Mutating a minibinder against a Streptomyces luciferase-like domain-containing protein

The target is a luciferase-like domain-containing protein from Streptomyces.

Target sequence: MPGSTTGALAPVTAEELDERVATYRRLAEGRKEPAELNVLIQMVAVTEDREGAVRPMLPHVPHLSLEQALELPILLTGTLDEIVDQVRRQRERYGFSYLTVLEPYMEAFAPVIAALRGE

Starting binder: MPKVILVDKDEEGLKLLEKALKLVEKYLNDEDYTVEVFRFGDKLFANIRSKDDSLKFAFLKSKYKS

In silico complex, binder last:
């Protein structure tokens, strides 16, 4: 990875991500130029059925309930408005400088980018 | 009008650049963006930044196909 990011955080709960971000910030305090934080989004699913989109991921996170998996910061699911809200909340909660999205989800994520501009 | 930086010129880098530019033109056309495509290891990144850095995104493609 380029030297300005901390990276792939799957599979972690929102609370574990809080702890990792806090650790990263503490370690970065002595750096001459602070690194930008980003997260690797591992799925973008525009859908009215968030549970249906997330349920197939549960075997990959066997220690999480469905309710916990629905809150994973690396899975963006829901209507366009819900995904935009998820991204805004993640930026506020974790302080990510930017998001990295896997190439197969570029088309699904592009309208989210546009909405984040405040259109 | 996007500014384009392509660090490595190869077929997969150009394909990712083209895809990123189409999305910028379709969805972000009223703002200046920089699109930078670069390679790190076996991965390609398309890094998209607005002129004032208020919006920053990256798309990741692995070159290795299995």
């Amino acid at each position: 990875m380029p030297g300005s990011t901390t990276g792939a955080l799957a599979p972690v709960t929102a609370e574990e991500l809080d702890e990792r971000v806090a650790t990263y910030r503490r370690l970065a305090e002595g750096r001459k130029e602070p690194a930008e934080l980003n997260v690797l989004i591992q799925m973008v699913a525009v859908t009215e059925d968030r549970e249906g989109a997330v349920r197939p991921m549960l075997p990959h996170v066997p220690h999480l309930s469905l309710e916990q998996a629905l809150e994973l910061p690396i899975l963006l699911t829901g209507t366009l408005d819900e995904i935009v809200d998820q991204v805004r909340r993640q930026r506020e909660r974790y302080g990510f400088s930017y998001l990295t999205v896997l190439e197969p989800y570029m088309e699904a994520f592009a309208p989210v980018i546009a909405a984040l501009r405040g259109e | 009008m996007p500014k384009v930086i392509l660090v490595d010129k190869d077929e997969e880098g150009l394909k990712l650049l083209e895809k990123a530019l189409k999305l910028v033109e379709k969805y972000l056309n009223d703002e200046d963006y920089t699109v930078e495509v670069f390679r790190f290891g076996d991965k390609l990144f398309a890094n998209i930044r607005s002129k004032d850095d208020s919006l920053k995104f990256a798309f990741l493609k692995s070159k290795y196909k299995s």

All structures and binding effects here come from computer predictions, not measurements.

The first mutant carries Leu16→Gln and Lys56→Glu, and is predicted to lose affinity relative to its parent, the starting binder. Leu16, on the binder's helix, rests against target Met106, whereas the polar Gln16 finds no lasting partner. On the binder strand that pairs with the target, Lys56 forms a salt bridge with target Glu36, and Glu56 puts a negative charge beside that same acid. Repulsion and lost packing could both contribute.

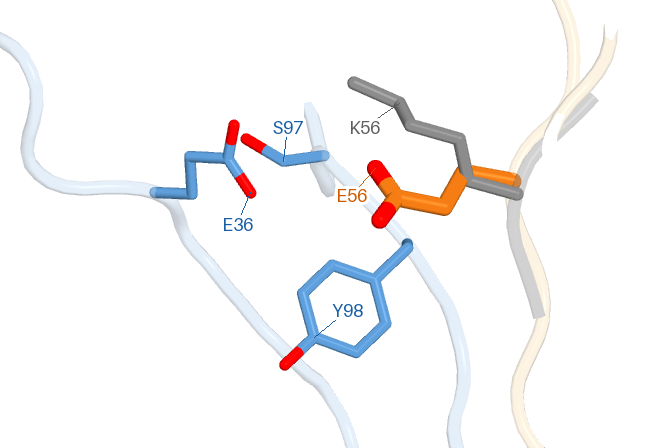
Lys56→Glu near target Glu36, Ser97 and Tyr98, with the old side chain in gray, the new one in orange and target residues in blue. Here and below, any dashes link polar atoms that lie close in one sampled model; the description keeps to bonds found in a majority of the models.

Following Phe40→Leu and Phe57→Ile, the target is expected to be bound about as well as by the parent. Binder position 40 gives up only a glancing contact with target Met1. On the pairing strand, Ile57 keeps the phenylalanine's contact with target Ile113 and adds target Leu99 and Phe109. This hydrophobic patch seems to accept an aliphatic side chain too. A tie, like a loss, leaves the parent in place.

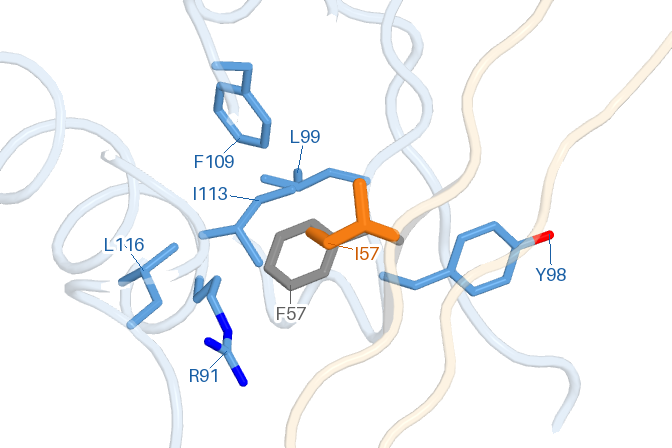
Phe57→Ile among target Leu99, Phe109, Ile113 and Leu116.

For this binder, combining Leu16→Gly, Lys56→Asp and Phe57→Ile severely hinders predicted binding. No reliable bound structure emerges, so there are no new contacts to read. Since Ile57 is tolerated in the previous mutant, suspicion falls on the other two: glycine removes the side chain that meets target Met106 and may destabilize the helix, while aspartate reverses the charge that faces target Glu36 in the parent.

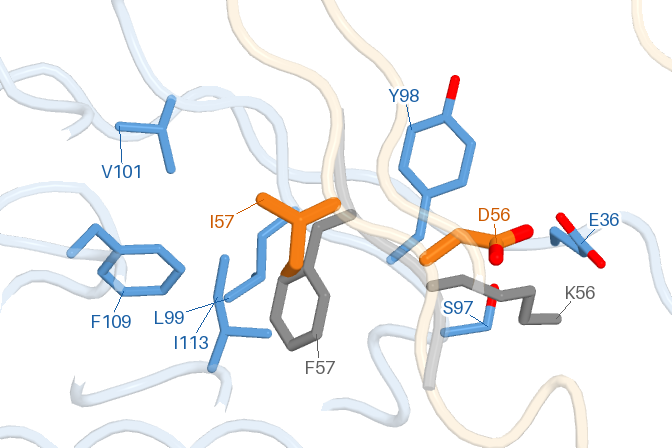
Phe57→Ile and Lys56→Asp, with target Glu36, Tyr98, Leu99, Phe109 and Ile113.

After Asp30→Pro, the binder's computed affinity is level with the parent's. The loop residue Asp30 forms a salt bridge with target Arg117, and proline makes no stable contact. The bridge may be dispensable here, or its loss may be offset by new packing of binder Phe57 on target Leu99 and binder Phe59 on target Phe109.

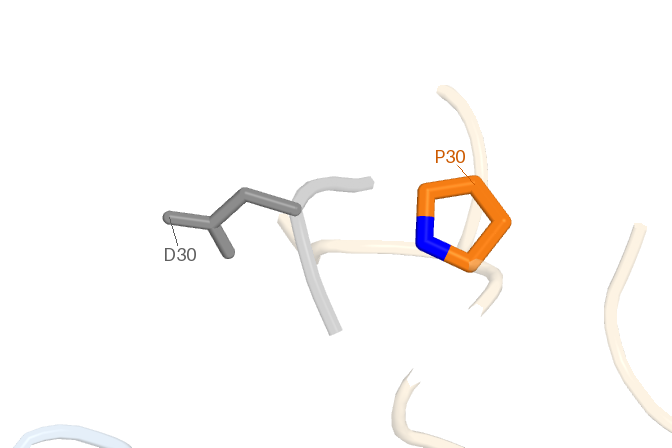
Asp30→Pro, with the parent superimposed on the mutant's pose.

With Leu23→Phe and Leu60→Val, the target is predicted to be held about as tightly as by the parent. From the helix, the larger Phe23 still covers target Met106 and Ala110 and also reaches Ile113, though binder Leu16 leaves target Met106. Val60 trades target Leu40 for Thr100, stays against Leu102 and preserves the backbone hydrogen bonds to target Val101 and Glu103. The packing appears to be redistributed without net benefit.

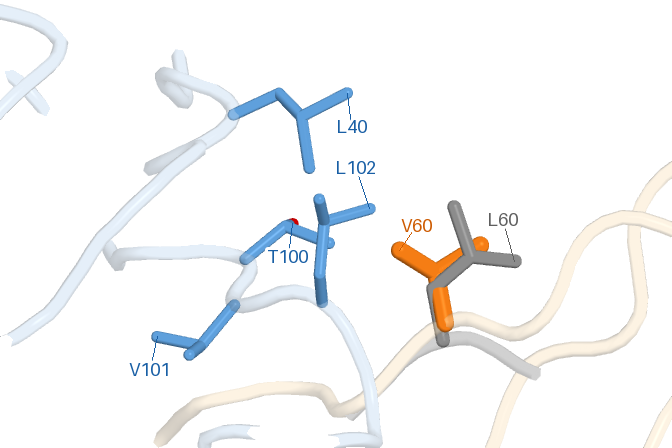
Leu60→Val beside target Leu40, Thr100, Val101 and Leu102.

Together, Leu28→Asp, Phe40→His and Leu60→Ile hinder modelled binding. Leu28, just past the binder's helix, lies against target Ile113 and Ala114. Asp28 gains a salt bridge with target Arg117 but lets go of Ile113, plausibly a poor trade because a charge is costly to bury against a hydrophobic surface. His40 has no stable target contact and Ile60 behaves much like Val60, making position 28 the likeliest cause, though it is not isolated.

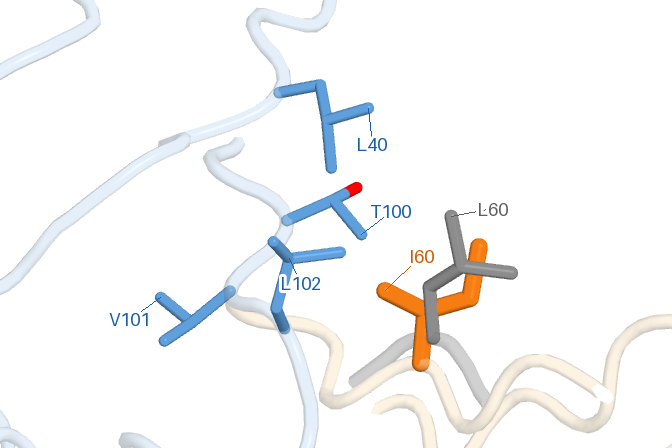
Leu60→Ile with target Leu40, Thr100, Val101 and Leu102.

After Phe40→Glu alone, the binder shows a predicted gain in affinity, and this mutant becomes the parent. The local contacts do not explain it: Phe40 only grazes target Met1, and Glu40 has no persistent partner on the target. The effect may be indirect, since binder Asn47 now hydrogen bonds to target Tyr98, and binder Leu55 shifts from target Arg117 to Arg91 and Ser97.

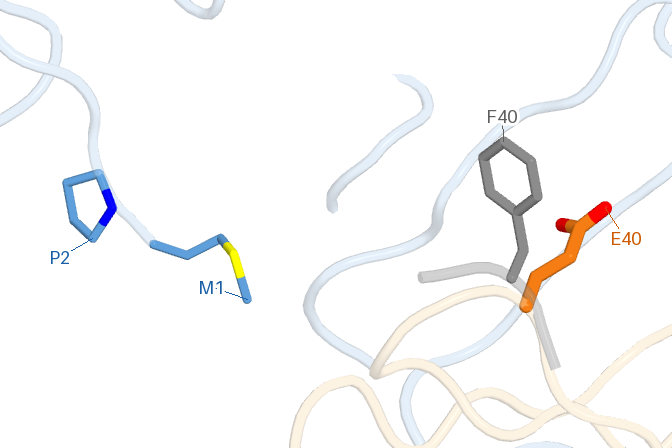
Phe40→Glu with target Met1 and Pro2.

Following Asp53→Ser and Phe57→Tyr, the target is expected to be bound better than by the parent, and both mutations carry forward. In the loop before the pairing strand, Asp53 only brushes target Arg117, whereas Ser53 sits against target Gly118 and hydrogen bonds to its backbone. Binder Ser54 and Leu55 also gain backbone hydrogen bonds with target Glu119. Tyr57 retains target Leu99, Phe109 and Ile113 but loses Leu116. A better anchored loop is a reasonable explanation, although either mutation could contribute.

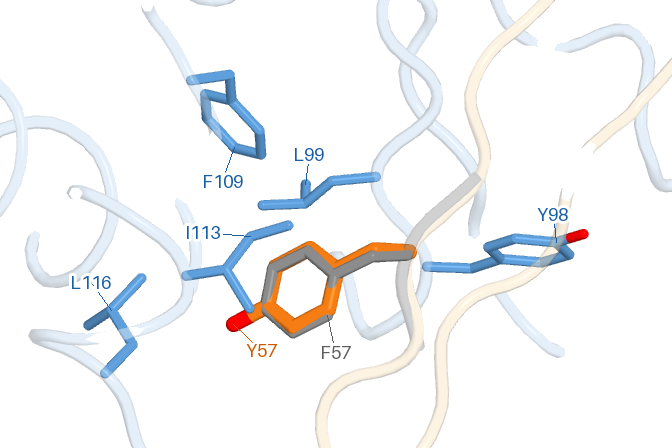
Phe57→Tyr among target Leu99, Phe109, Ile113 and Leu116.

For this binder, Leu28→Phe with Tyr57→Phe weakens predicted binding. Phe28 still lies on target Ile113 and Ala114 but loses a backbone hydrogen bond to target Arg117, while Phe57 regains target Leu116. Elsewhere, binder Ser53 loses its hydrogen bond to target Gly118, and binder Lys26 its salt bridge with target Glu107. The added hydrophobic contact apparently fails to make up for these polar losses.

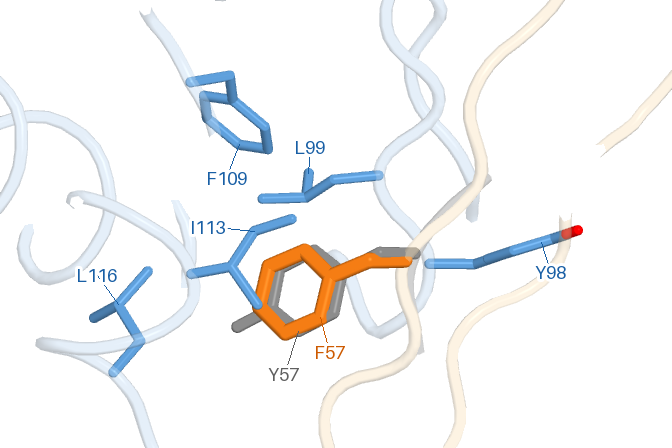
Tyr57→Phe with target Leu99, Phe109, Ile113 and Leu116.

After Lys19→His and Ala58→Lys, computed affinity is on a par with the parent's. On the helix, His19 stays against target Met106 but lacks the lysine's salt bridge to target Glu103. Lys58 does what alanine does, touching target Tyr98 and Thr100 and pairing with the backbone of Leu99 and Val101. Those hydrogen bonds use only main-chain atoms, which may be why so different a residue fits.

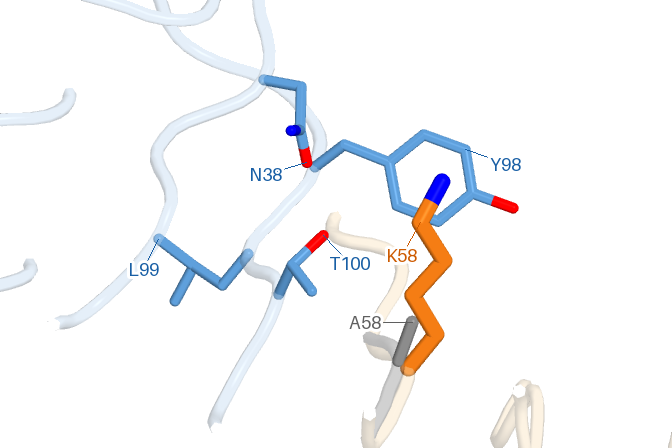
Ala58→Lys near target Asn38, Tyr98, Leu99 and Thr100.

Following Leu60→Gln, the target is predicted to be bound about as well as by the parent. Glutamine gives up the leucine's packing on target Thr100 and Leu102, yet the backbone hydrogen bonds to target Val101 and Glu103 survive. This single mutation suggests that strand pairing matters more here than a hydrophobic side chain.

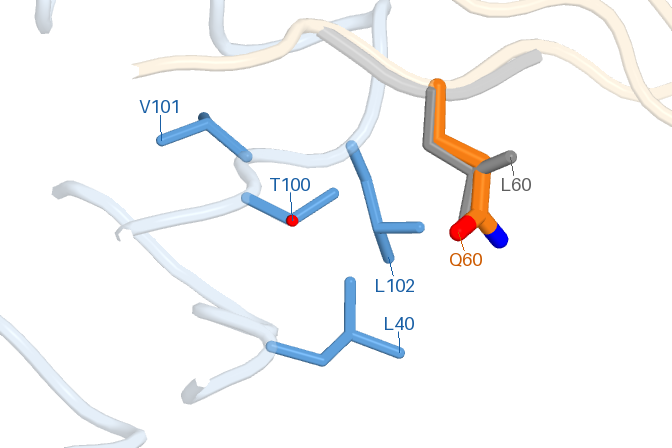
Leu60→Gln beside target Leu40, Thr100, Val101 and Leu102.

The combination of Lys19→Ile, Ser54→Phe and Leu60→Phe hinders modelled binding. Ile19 keeps target Met106 but cannot form the salt bridge to Glu103. Phe54 replaces a hydrogen bond to target Arg91 with packing on Arg91 and Ser97, and binder Ser53 no longer rests on target Gly118. Phe60 reproduces the leucine's contacts. Since the His19 mutant loses the same bridge without penalty, bulk in the loop may be involved, but the causes cannot be separated.

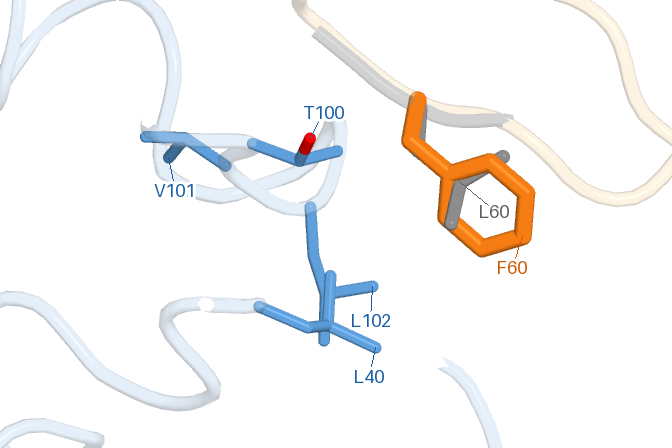
Leu60→Phe with target Leu40, Thr100, Val101 and Leu102.

After Ser54→Asn, the binder is expected to roughly match the parent in affinity. The hydrogen bond to target Arg91 disappears, but the backbone bond to target Glu119 remains, and binder Leu55 now leans on Glu119 as well. The Arg91 bond therefore looks dispensable, and its loss alone probably does not explain the previous mutant.

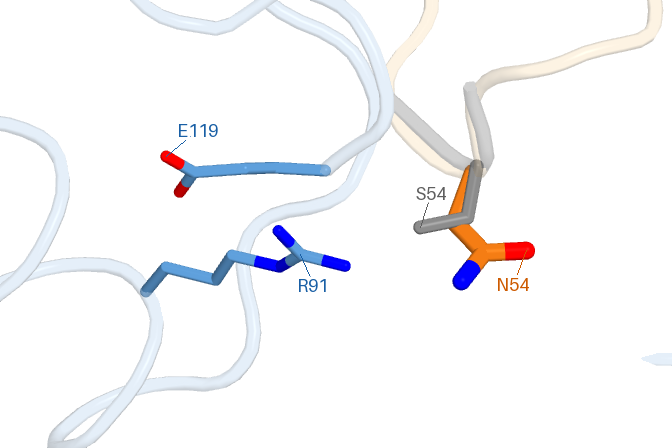
Ser54→Asn with target Arg91 and Glu119.

With Lys19→Arg, Val35→Ile and Asp52→Lys, the target is predicted to be bound more tightly, so this mutant becomes the parent. Arg19 keeps the salt bridge to target Glu103 and the contact with Met106, and now also packs against Glu103, as its broad guanidinium group might allow. Binder Tyr27 gains a backbone hydrogen bond to target Arg117. Position 35 stays off the interface, and loop position 52 only skims target Gly118 either way. Arg19 makes the most visible change, but the others could act through folding or overall charge.

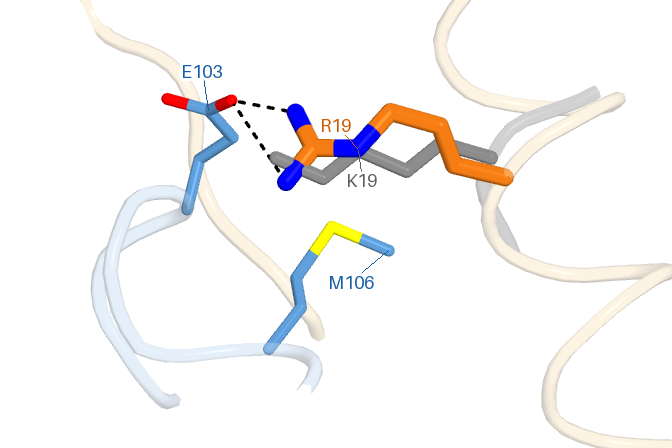
Lys19→Arg beside target Glu103 and Met106.

For this binder, Asn47→Glu is computed to be binding-neutral. Position 47, on the binder's third strand, hydrogen bonds to target Tyr98 with either residue, and glutamate adds some packing against it. Both an amide and a carboxylate can accept a hydrogen bond, which may make them interchangeable here. The parent keeps Asn47.

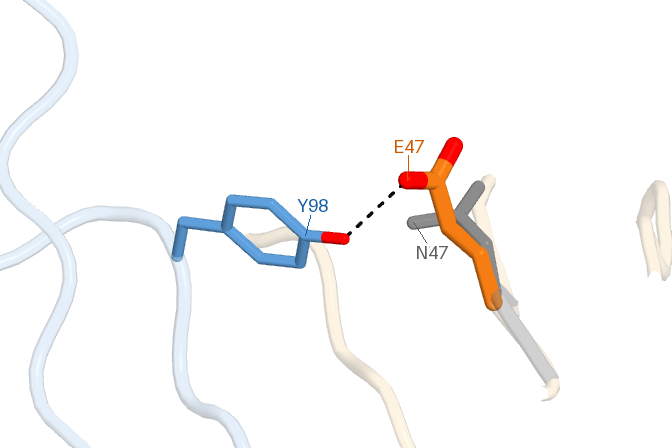
Asn47→Glu next to target Tyr98.

After Tyr27→Thr and Ser54→Asn, the binder shows a predicted loss in affinity relative to the parent. At the end of the helix, Thr27 still touches target Ala110 and Pro111 but loses the backbone hydrogen bond to target Arg117. Binder Asp30 also loses its bridge to that arginine, and binder Ser53 moves from target Gly118 to Glu119. Asn54 again drops the bond to target Arg91. Because Asn54 alone is neutral in the earlier parent, threonine, smaller and less suited to a helix, is the likelier cause.

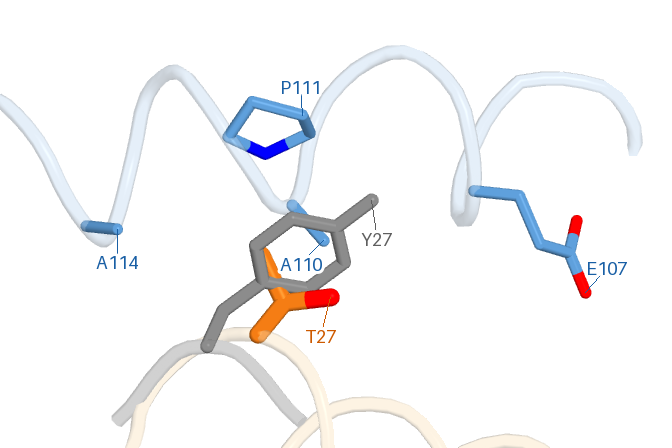
Tyr27→Thr with target Glu107, Ala110, Pro111 and Ala114.

Following Arg19→Lys and Leu60→Gly, the target is expected to be bound less well than by the parent. Lys19 retains the salt bridge to target Glu103 but not the packing against it. Gly60 keeps its backbone hydrogen bonds and loses contact with target Leu40, Thr100 and Leu102. Gln60 sheds packing harmlessly, so the cost may instead come from glycine's flexibility in a strand, from losing the arginine, or both.

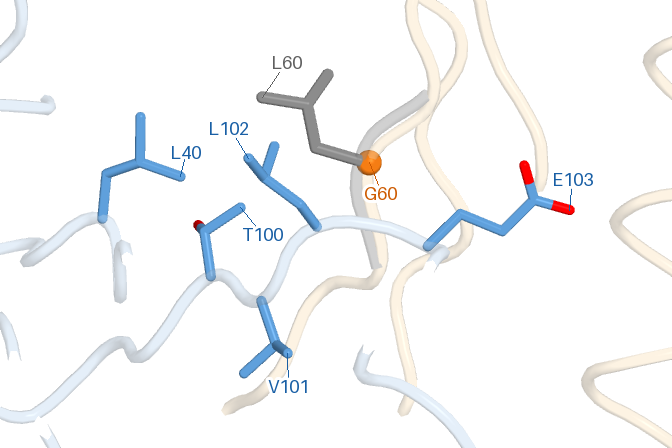
Leu60→Gly near target Leu40, Thr100, Val101, Leu102 and Glu103.

For this binder, Lys56→Arg with Phe59→Val hinders predicted binding. Although still positive and still against target Tyr98, Arg56 loses the salt bridge to target Glu36 and the backbone bond to Ser97. The smaller Val59 touches target Glu103 and Met106 but no longer reaches Val101 or Ile113. Binder Ser53 and Ser54 also lose their hydrogen bonds to target Gly118 and Arg91, respectively. Either mutation could be unsettling the strand and its adjoining loop.

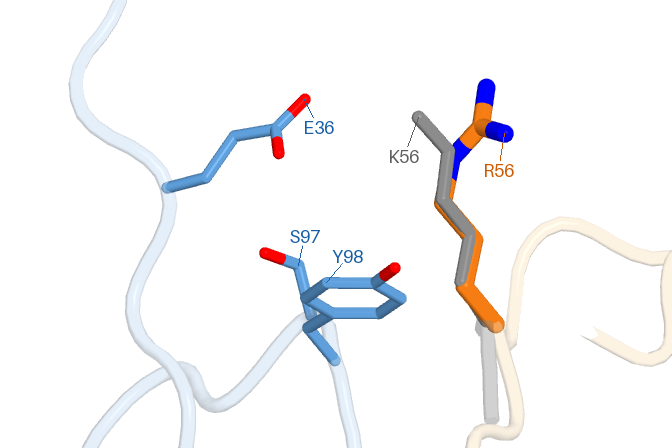
Lys56→Arg with target Glu36, Ser97 and Tyr98.

The best design overall carries Lys19→Arg, Val35→Ile, Phe40→Glu, Asp52→Lys, Asp53→Ser and Phe57→Tyr. It is predicted to bind far better than the starting binder, with a confidently modelled interface.

Final binder: MPKVILVDKDEEGLKLLERALKLVEKYLNDEDYTIEVFREGDKLFANIRSKKSSLKYAFLKSKYKS

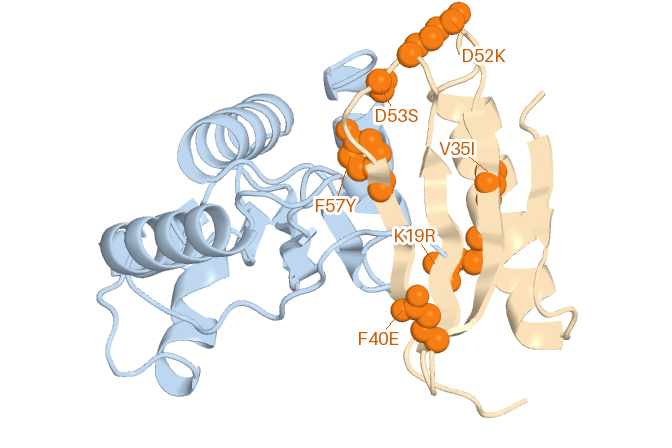
The whole final complex, with the target in pale blue, the binder in pale orange and side chains that differ from the start as orange spheres.

Against this target, the predictions favor a binder strand at positions 56 to 60 that pairs with the target backbone from Ser97 to Glu103. It is best served by lysine at 56 facing target Glu36, tyrosine or another sizeable hydrophobic residue at 57, and phenylalanine at 59 reaching target Val101 and Ile113. Positions 58 and 60 are more permissive.

In and just beyond the binder's helix, they favor hydrophobic residues at 16, 23 and 28 and tyrosine at 27, covering the target helix from Met106 to Ala114, plus arginine at 19 for target Glu103. They also favor small polar residues at binder positions 53 and 54, beside target Gly118 and Glu119, and glutamate at 40, for reasons the contacts leave unclear.

The things to avoid, all inferred from mutants with several mutations, are an acid at binder position 28 or 56, glycine at 16 or 60, smaller side chains at 27 or 59, and a bulky ring at 28 or 54. Even arginine is not a safe substitute for the binder's Lys56.